# Reshaping a nanobody's interface with a peroxiredoxin

Our target is a peroxiredoxin from a Verrucomicrobiales bacterium: MAEPEVKNRKPRLLILIDSDPRTSPRPAEALRVAGGIGVWEQVQVSVVLRHAASWAYSANAEGLKGGRMFRQFIGMVRESGGEVYVQASEETMQVIDAETLMQRNLKDSRLAELAAGADYLMRF

Our starting binder is a nanobody, numbered sequentially along its chain: QVQLVESGGGLVQAEGSLRLSCLVSGDSFDYAVLGWYRQAPGKQREFVARILGDGNTKYADSVRGRFTISKDNSKKTLYLQMGSLQPEDTAVYYCRLVDYDDYWGQGTQVTVSS

Predicted complex (target, then binder):
């Protein structure tokens, strides 16, 4: 991997997604924005799908509003060096596979660290 | 389950050309981010090129103008057309599929002789 430019680091954008993809198209819209910014590679993008938004990682996510595109947009963020985390609820813990939870489920303290390090914040 | 199988590698003289193929099994091909990476002996794996679901492409500076990434959704196959090959392009080339998860192929050897 190439090393980053030493003179300046990329601005850090944190995108928090709280809306519920079972009833709202906003999670898909937010993921589209995140992927588009990520592939531009001028901004380091972190996404957190909080609580009901974490349904985007469920086994049946393609049936949710805009769910056919979650796979592509998440892939765009991740391929470009960003990451997509979840903050699962008790309900979504039952529908997200254990490996994803081990790798991507954030506790409040880790979310606070991401927020403290962010230059910009968007909410959806 | 997604599996990726590369083919088309081999030995070629400098300034020559090769076309790599990556056959993808599973349901993700059309929408996933697909890419090629390479690893030369003793070096870290490095990015070569990637293509988005909408056809948008990106290349590493070292290969821009010489390599072309493309895909055929009907054949579920990712391609890398490599031209003007140099000894420095010698590496194992891996295809990659990224969506919710990362998937990597086993790699195909490309050797460019001077």
């Amino acid at each position: 991997m190439a090393e980053p430019e030493v003179k300046n680091r990329k601005p850090r954008l944190l995108i928090l997604i709280d809306s519920d993809p079972r009833t709202s198209p906003r999670p898909a819209e937010a993921l589209r924005v995140a992927g588009g910014i990520g592939v531009w590679e001028q901004v380091q993008v972190s996404v957190v799908l909080r609580h009901a938004a974490s349904w985007a990682y469920s086994a049946n996510a393609e049936g949710l509003k805009g769910g056919r595109m979650f796979r592509q947009f998440i892939g765009m963020v991740r391929e470009s060096g960003g990451e997509v985390y979840v903050q699962a609820s008790e309900e979504t813990m039952q529908v997200i596979d254990a490996e994803t939870l081990m790798q991507r489920n954030l506790k409040d303290s880790r979310l606070a660290e991401l927020a403290a390090g962010a230059d910009y914040l968007m909410r959806f | 389950q997604v599996q990726l199988v590369e083919s088309g590698g081999g030995l070629v003289q400098a300034e020559g050309s090769l076309r790599l193929s990556c056959l993808v099994s599973g349901d993700s091909f059309d929408y996933a981010v697909l890419g090629w990476y390479r690893q030369a002996p003793g070096k870290q794996r490095e990015f070569v090129a990637r293509i988005l679901g909408d056809g948008n492409t990106k290349y590493a500076d070292s290969v821009r103008g010489r390599f072309t990434i493309s895909k055929d959704n009907s054949k579920k196959t990712l391609y890398l057309q490599m031209g003007s090959l140099q000894p420095e392009d010698t590496a194992v080339y891996y295809c990659r599929l990224v969506d919710y998860d990362d998937y990597w192929g086993q790699g195909t050897q490309v050797t460019v002789s001077s």

The site is mostly helical. Along one stretch, the target presents Arg71, Ile74, Gly75, Met76, Arg78 and Glu79, with Glu41 and Tyr57 nearby. All structures and binding effects here are a model's predictions, not measurements. Each mutant is built on the best design so far, which we call the parent.

## Around target Glu79

We begin with p.Arg50Val in CDR2, where the arginine forms a salt bridge with target Glu79. If we introduce it, the predicted verdict for binding is essentially no change. The nanobody adopts a different pose, with Val50 against target Met102, so the bridge may still matter in the original one. We keep the parent.

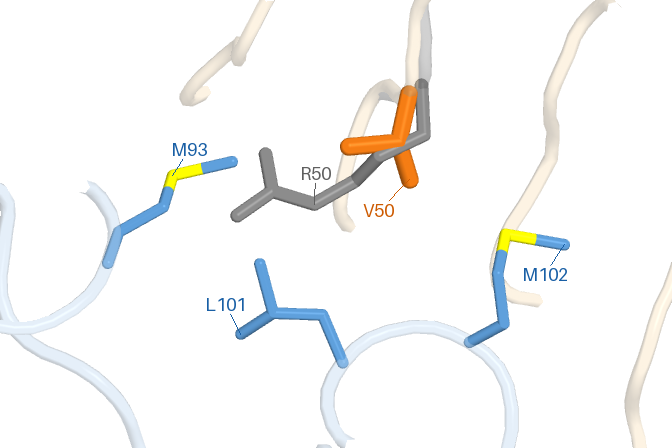
Here is p.Arg50Val near target Met93, Leu101 and Met102, with the old binder overlaid on the new pose (old side chain gray, new orange, target blue). Here and below, any dashes link polar atoms that lie close in one sampled model; the text counts only contacts that most of the models share.

Next come p.Val33Arg in CDR1 and p.Lys58Arg in CDR2. The valine rests on target Gly75, Met76 and Glu79, and the lysine pairs with target Glu41. Tested together, they should come out far behind the parent. No reliable pose emerges. Arginine may be too long for the valine's place, though we cannot separate the changes.

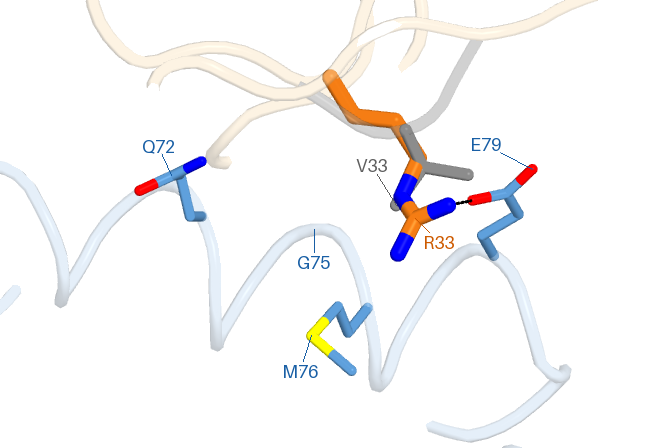
We see p.Val33Arg with target Gln72, Gly75, Met76 and Glu79.

## CDR3 and the central helix

In CDR3, we combine p.Arg96Tyr and p.Asp99Leu. The arginine only grazes target Glu79, while the aspartate makes a salt bridge with target Arg71. Placed in the parent, the pair shifts predicted binding sharply for the worse. The model cannot settle on a complex. Leucine offers Arg71 nothing polar, and tyrosine might disturb the loop's base; either could be responsible.

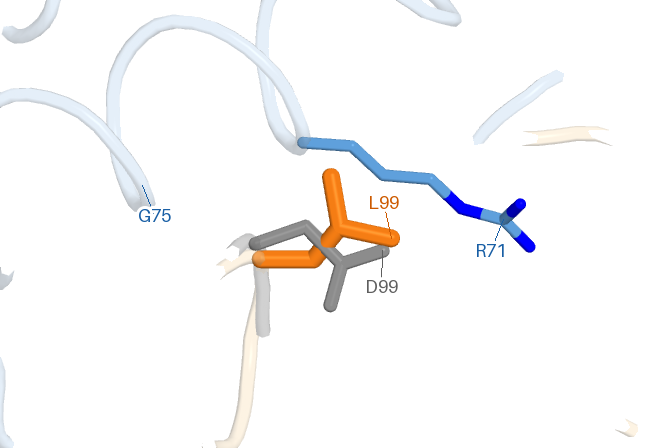
This is p.Asp99Leu beside target Arg71 and Gly75.

Now take p.Asp99Asn with p.Tyr100Phe. The aspartate pairs with target Arg71; the tyrosine lies against target Tyr57, Arg71 and Ile74 and hydrogen-bonds to the Ala56 backbone and, through its own backbone, to Arg104. Note that the pair improves predicted affinity, so both changes go forward. Asn99 gives up the salt bridge but gains a backbone hydrogen bond to target Arg78. Phe100 drops the tyrosine's hydrogen bonds and adds contact with target Phe70. A plain ring may suit this largely hydrophobic patch, although neither change is tested alone.

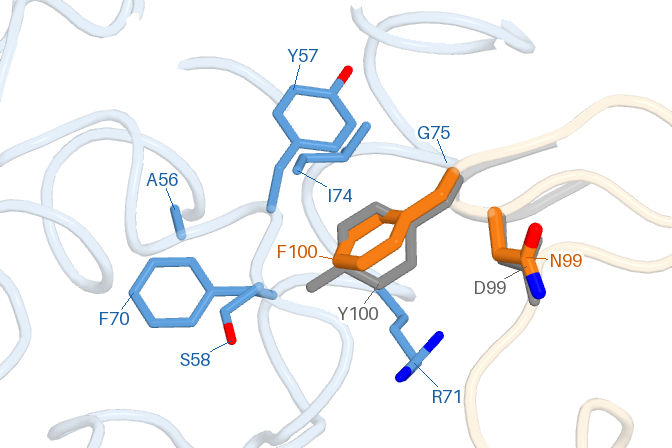
Here p.Asp99Asn and p.Tyr100Phe appear with target Tyr57, Phe70, Arg71 and Ile74.

In CDR2, p.Leu52Tyr replaces a leucine resting on target Met76. Under this change, modelled binding is far worse. We get no credible pose, probably because a long, rigid ring with a polar tip fits poorly where leucine meets the methionine.

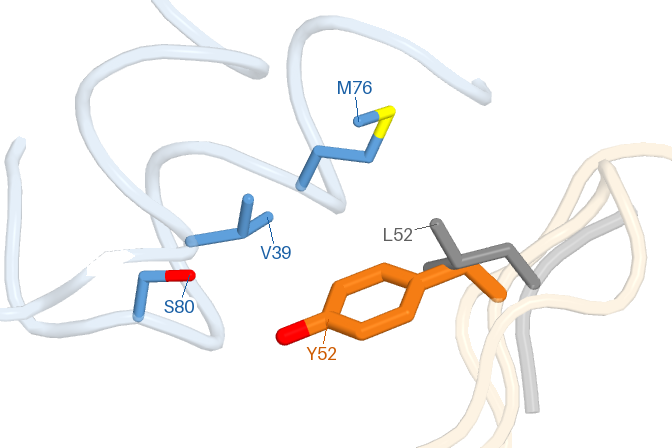
We see p.Leu52Tyr among target Val39, Met76 and Ser80.

Back in CDR3 are p.Asn99Glu and p.Asp101Phe. The asparagine touches target Arg71, and both old residues hydrogen-bond to target Arg78 through their backbones. If we introduce the pair, the predicted verdict is improvement, giving a new parent. Binder Glu99 restores the Arg71 salt bridge, Phe101 settles against the target's Asp97, Glu99 and Thr100, and binder Asp102 pairs with target Arg78. These gains apparently outweigh lost contacts at binder Tyr31, Val33 and Tyr37.

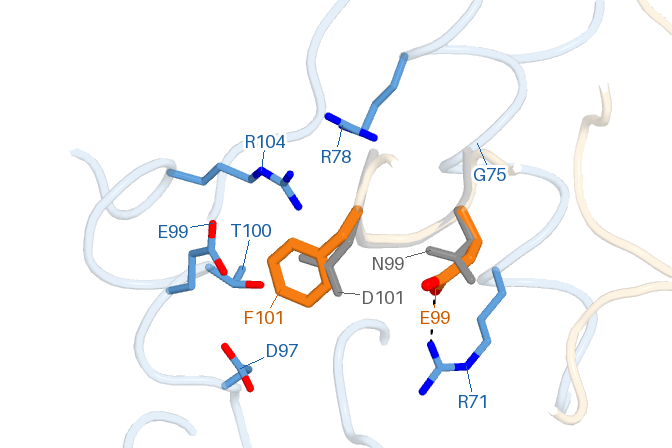
This shows p.Asn99Glu and p.Asp101Phe with target Arg71, Arg78, Asp97, Glu99 and Thr100.

## The contacts of binder positions 31, 50 and 100

Consider p.Tyr31Phe in CDR1 with p.Phe100Leu. The tyrosine covers target Arg68, Met69 and Gln72; the phenylalanine covers target Tyr57, Arg71 and Ile74. This mutant should finish far behind the parent. Of those partners, Phe31 keeps only Met69 and Leu100 only Tyr57, while the backbone hydrogen bond at position 100 moves from target Arg104 to Arg78. Thinner packing at both places is a plausible cause.

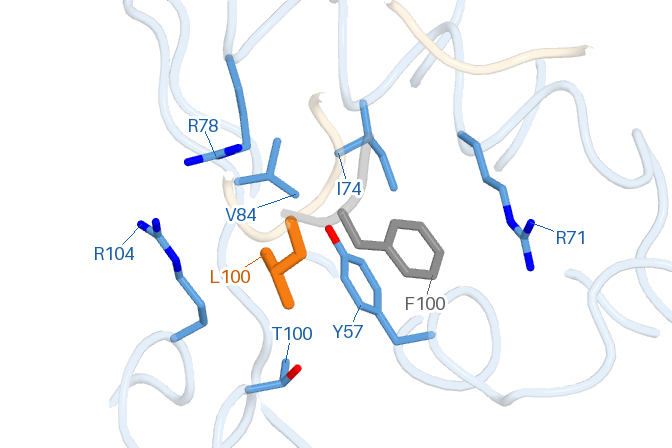
Here is p.Phe100Leu with target Tyr57, Arg71, Ile74 and Arg78.

Then we try p.Phe100Ile with p.Asp102Trp, replacing the ring on target Tyr57, Arg71 and Ile74 and the acid paired with target Arg78. In the parent, these changes shift predicted binding very unfavorably. No dependable pose remains. Isoleucine may cover the patch poorly, and tryptophan cannot form the salt bridge.

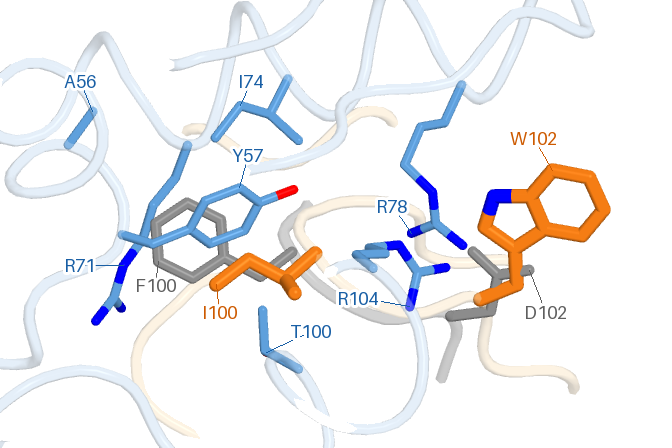
We see p.Phe100Ile and p.Asp102Trp with target Tyr57, Arg71, Ile74 and Arg78.

The same p.Phe100Ile now joins p.Arg50Asn, which removes the arginine paired with target Glu79. Here we note a severe weakening of expected affinity. The pose is again unresolved. Losing a ring and a charge together may be too much, but we cannot divide the blame.

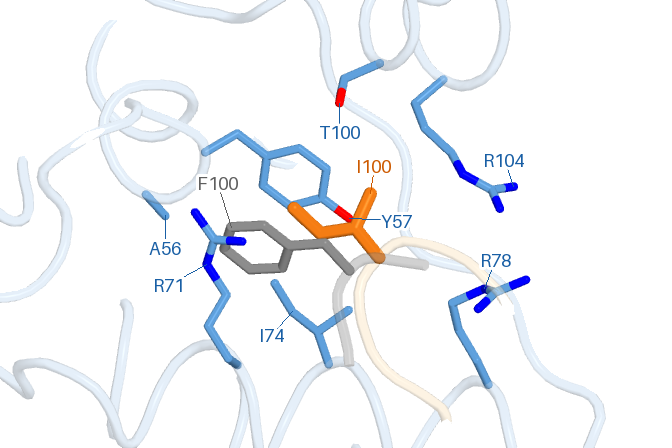
This is p.Phe100Ile near target Tyr57, Arg71 and Ile74.

Next, p.Arg50Asn accompanies p.Val98Tyr in CDR3. Both old residues touch target Glu79, and the valine also sits on Gly75. Under this pair, computed binding is much worse. The model finds no convincing arrangement. Glycine lets a partner come close to the helix, so tyrosine may crowd it, on top of the missing charge at position 50.

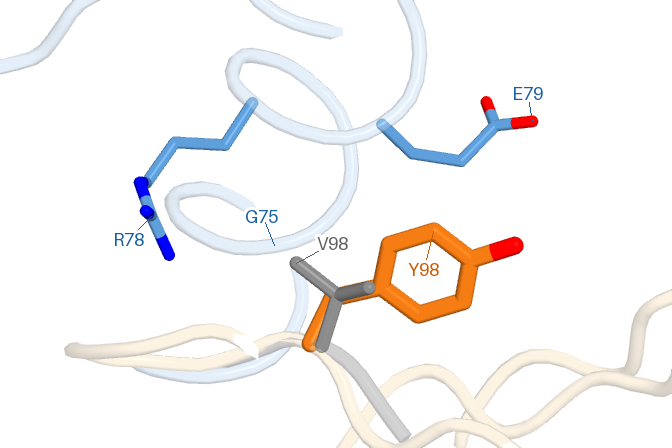
Here p.Val98Tyr faces target Gly75, Arg78 and Glu79.

With p.Tyr31His and p.Arg50Ile, we alter the ring over target Arg68, Met69 and Gln72, and the Glu79 salt bridge. If both go in, the predicted verdict is heavy impairment. No trustworthy pose appears. Histidine is smaller than tyrosine and isoleucine is uncharged, but without contacts to inspect, the cause stays open.

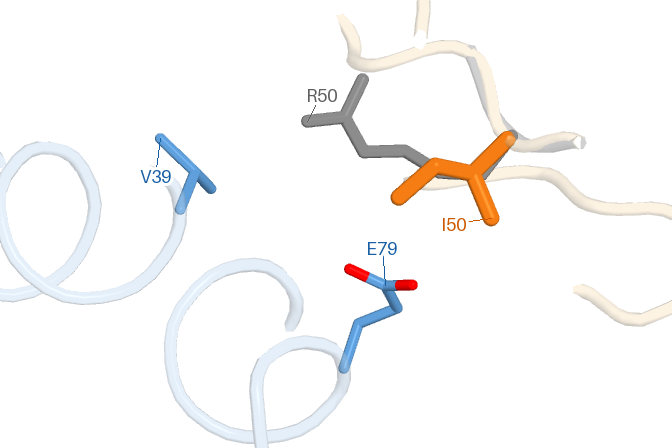
We see p.Arg50Ile near target Val39 and Glu79, with the mutant overlaid on the parent's pose.

## The acidic patch around target Asp97

On its own, p.Phe101His replaces the ring lying against the target's Asp97, Glu99 and Thr100. If tested, it should come out ahead of the parent, and we carry it forward. His101 still touches target Glu99 and Thr100 and now hydrogen-bonds to Asp97. A compact, polar ring probably suits this acidic surface better. Elsewhere, binder Tyr31 trades target Met69 for Arg71.

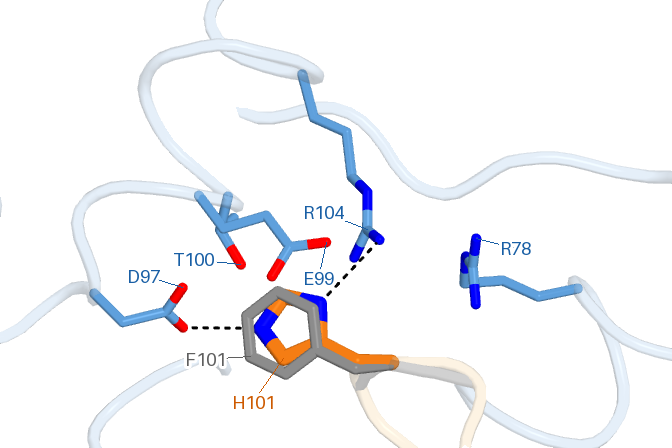
This shows p.Phe101His with target Asp97, Glu99 and Thr100.

Now p.Glu99Ser and p.His101Arg replace the binder's salt bridge to target Arg71 and its hydrogen bond to target Asp97. Placed in the parent, they push predicted binding steeply downward. Arg101 does form salt bridges with the target's Asp97 and Glu99, and Ser99 still touches Arg71. But the bridges to target Arg71 and Glu79 vanish, and binder Tyr31 leaves Arg71 and Gln72. The new contacts seem to come at the expense of the wider fit.

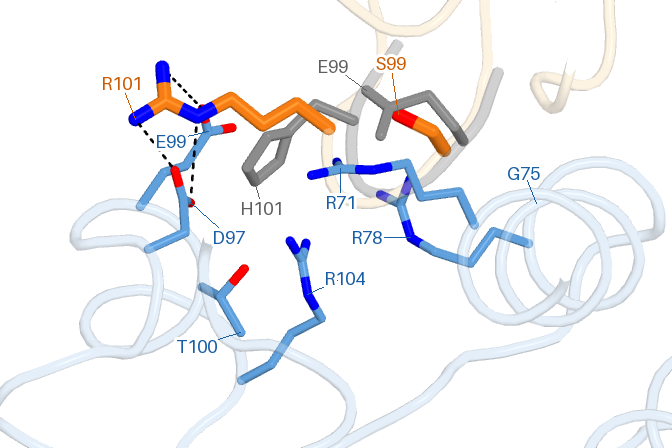
Here are p.Glu99Ser and p.His101Arg with target Arg71, Asp97 and Glu99.

## From target Arg68 along the helix

In CDR1, p.Tyr31Asn replaces the ring now spanning target Arg68, Arg71 and Gln72. Note that it weakens predicted affinity. Asn31 reaches only Gln72, suggesting that contact with the arginines is costly to lose when nothing replaces it.

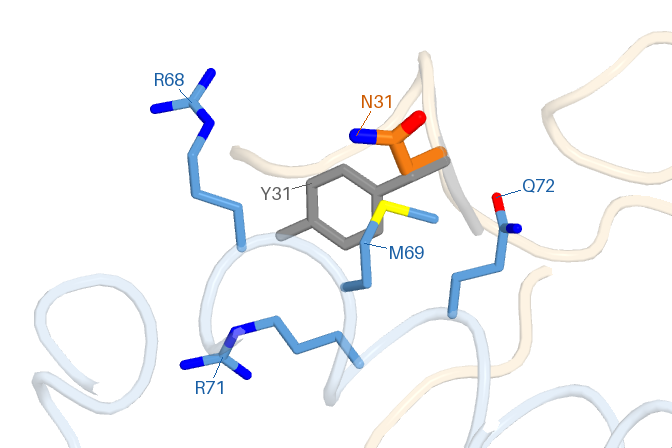
We see p.Tyr31Asn with target Arg68, Arg71 and Gln72.

We also combine p.Tyr31Val, at that same ring, with p.Lys58Arg, at the salt bridge to target Glu41. Under this pair, modelled binding is about the same, and the parent stays. Val31 touches only Gln72, and binder Arg50 loses its Glu79 bridge. However, Arg58 keeps Glu41 and hydrogen-bonds to the target's Val39 backbone, while binder Asp27 and Asp30 engage target Arg68. Gains and losses may simply cancel.

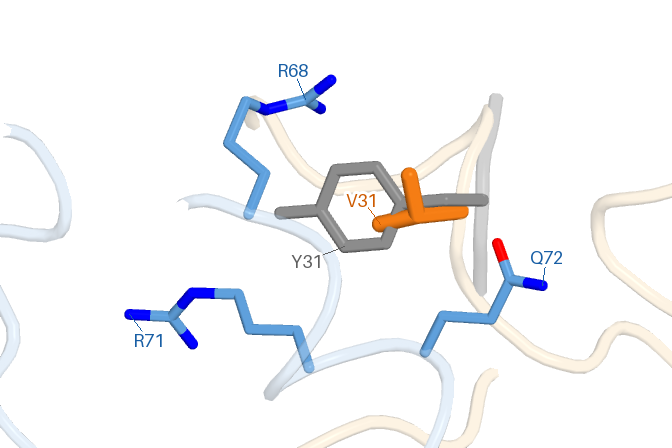
This is p.Tyr31Val with target Arg68, Arg71 and Gln72.

In CDR3, p.Val98Leu lengthens the side chain resting on target Gly75 and Glu79. If we introduce it, the predicted verdict is severe impairment. Leu98 leaves Gly75 for Arg78, binder Asp102 loses its bridge to that arginine, and binder Tyr31 slips off Arg71 and Gln72. Even a little extra bulk here appears to displace the nanobody.

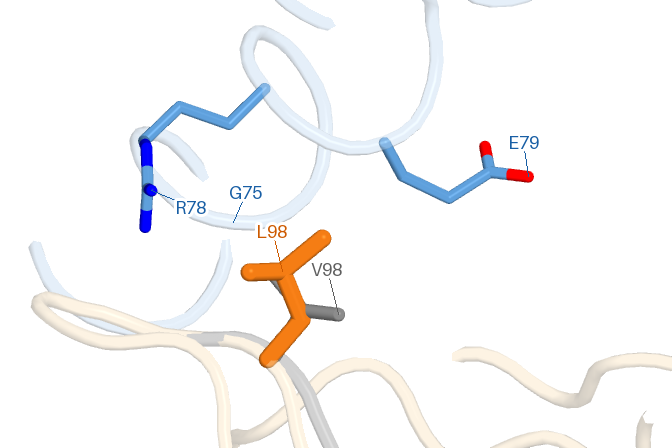
Here is p.Val98Leu beside target Gly75, Arg78 and Glu79.

## The whole interface

The best design carries p.Asp99Glu, p.Tyr100Phe and p.Asp101His, all in CDR3. It has a confidently modelled interface and is predicted to bind far better than the start.

Its sequence is: QVQLVESGGGLVQAEGSLRLSCLVSGDSFDYAVLGWYRQAPGKQREFVARILGDGNTKYADSVRGRFTISKDNSKKTLYLQMGSLQPEDTAVYYCRLVEFHDYWGQGTQVTVSS

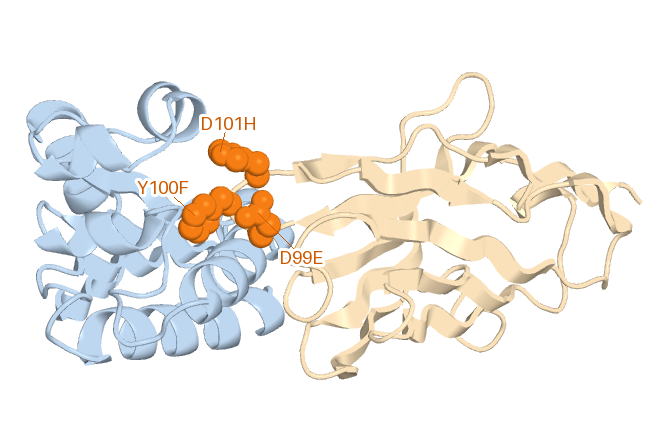
We see the whole final complex, target pale blue and binder pale orange, with the changed side chains as orange spheres.

So what does this target want? In CDR3, the predictions favor phenylalanine at position 100 against target Tyr57, Phe70, Arg71 and Ile74, and histidine at 101 facing target Asp97. Acids at binder positions 99 and 102 meet target Arg71 and Arg78, while basic residues at 50 and 58 meet Glu79 and Glu41, though these charges are mostly probed in combination. Binder Val33, Leu52 and Val98 supply compact hydrophobic contacts along the helix, and Tyr31 covers target Arg68, Arg71 and Gln72.

The clearest things to avoid, in these predictions, are extra bulk at binder positions 52 and 98 and an uncompensated loss of the ring at 31. Paired changes also caution against aliphatic side chains at 100, and against chasing new salt bridges at the cost of the existing fit.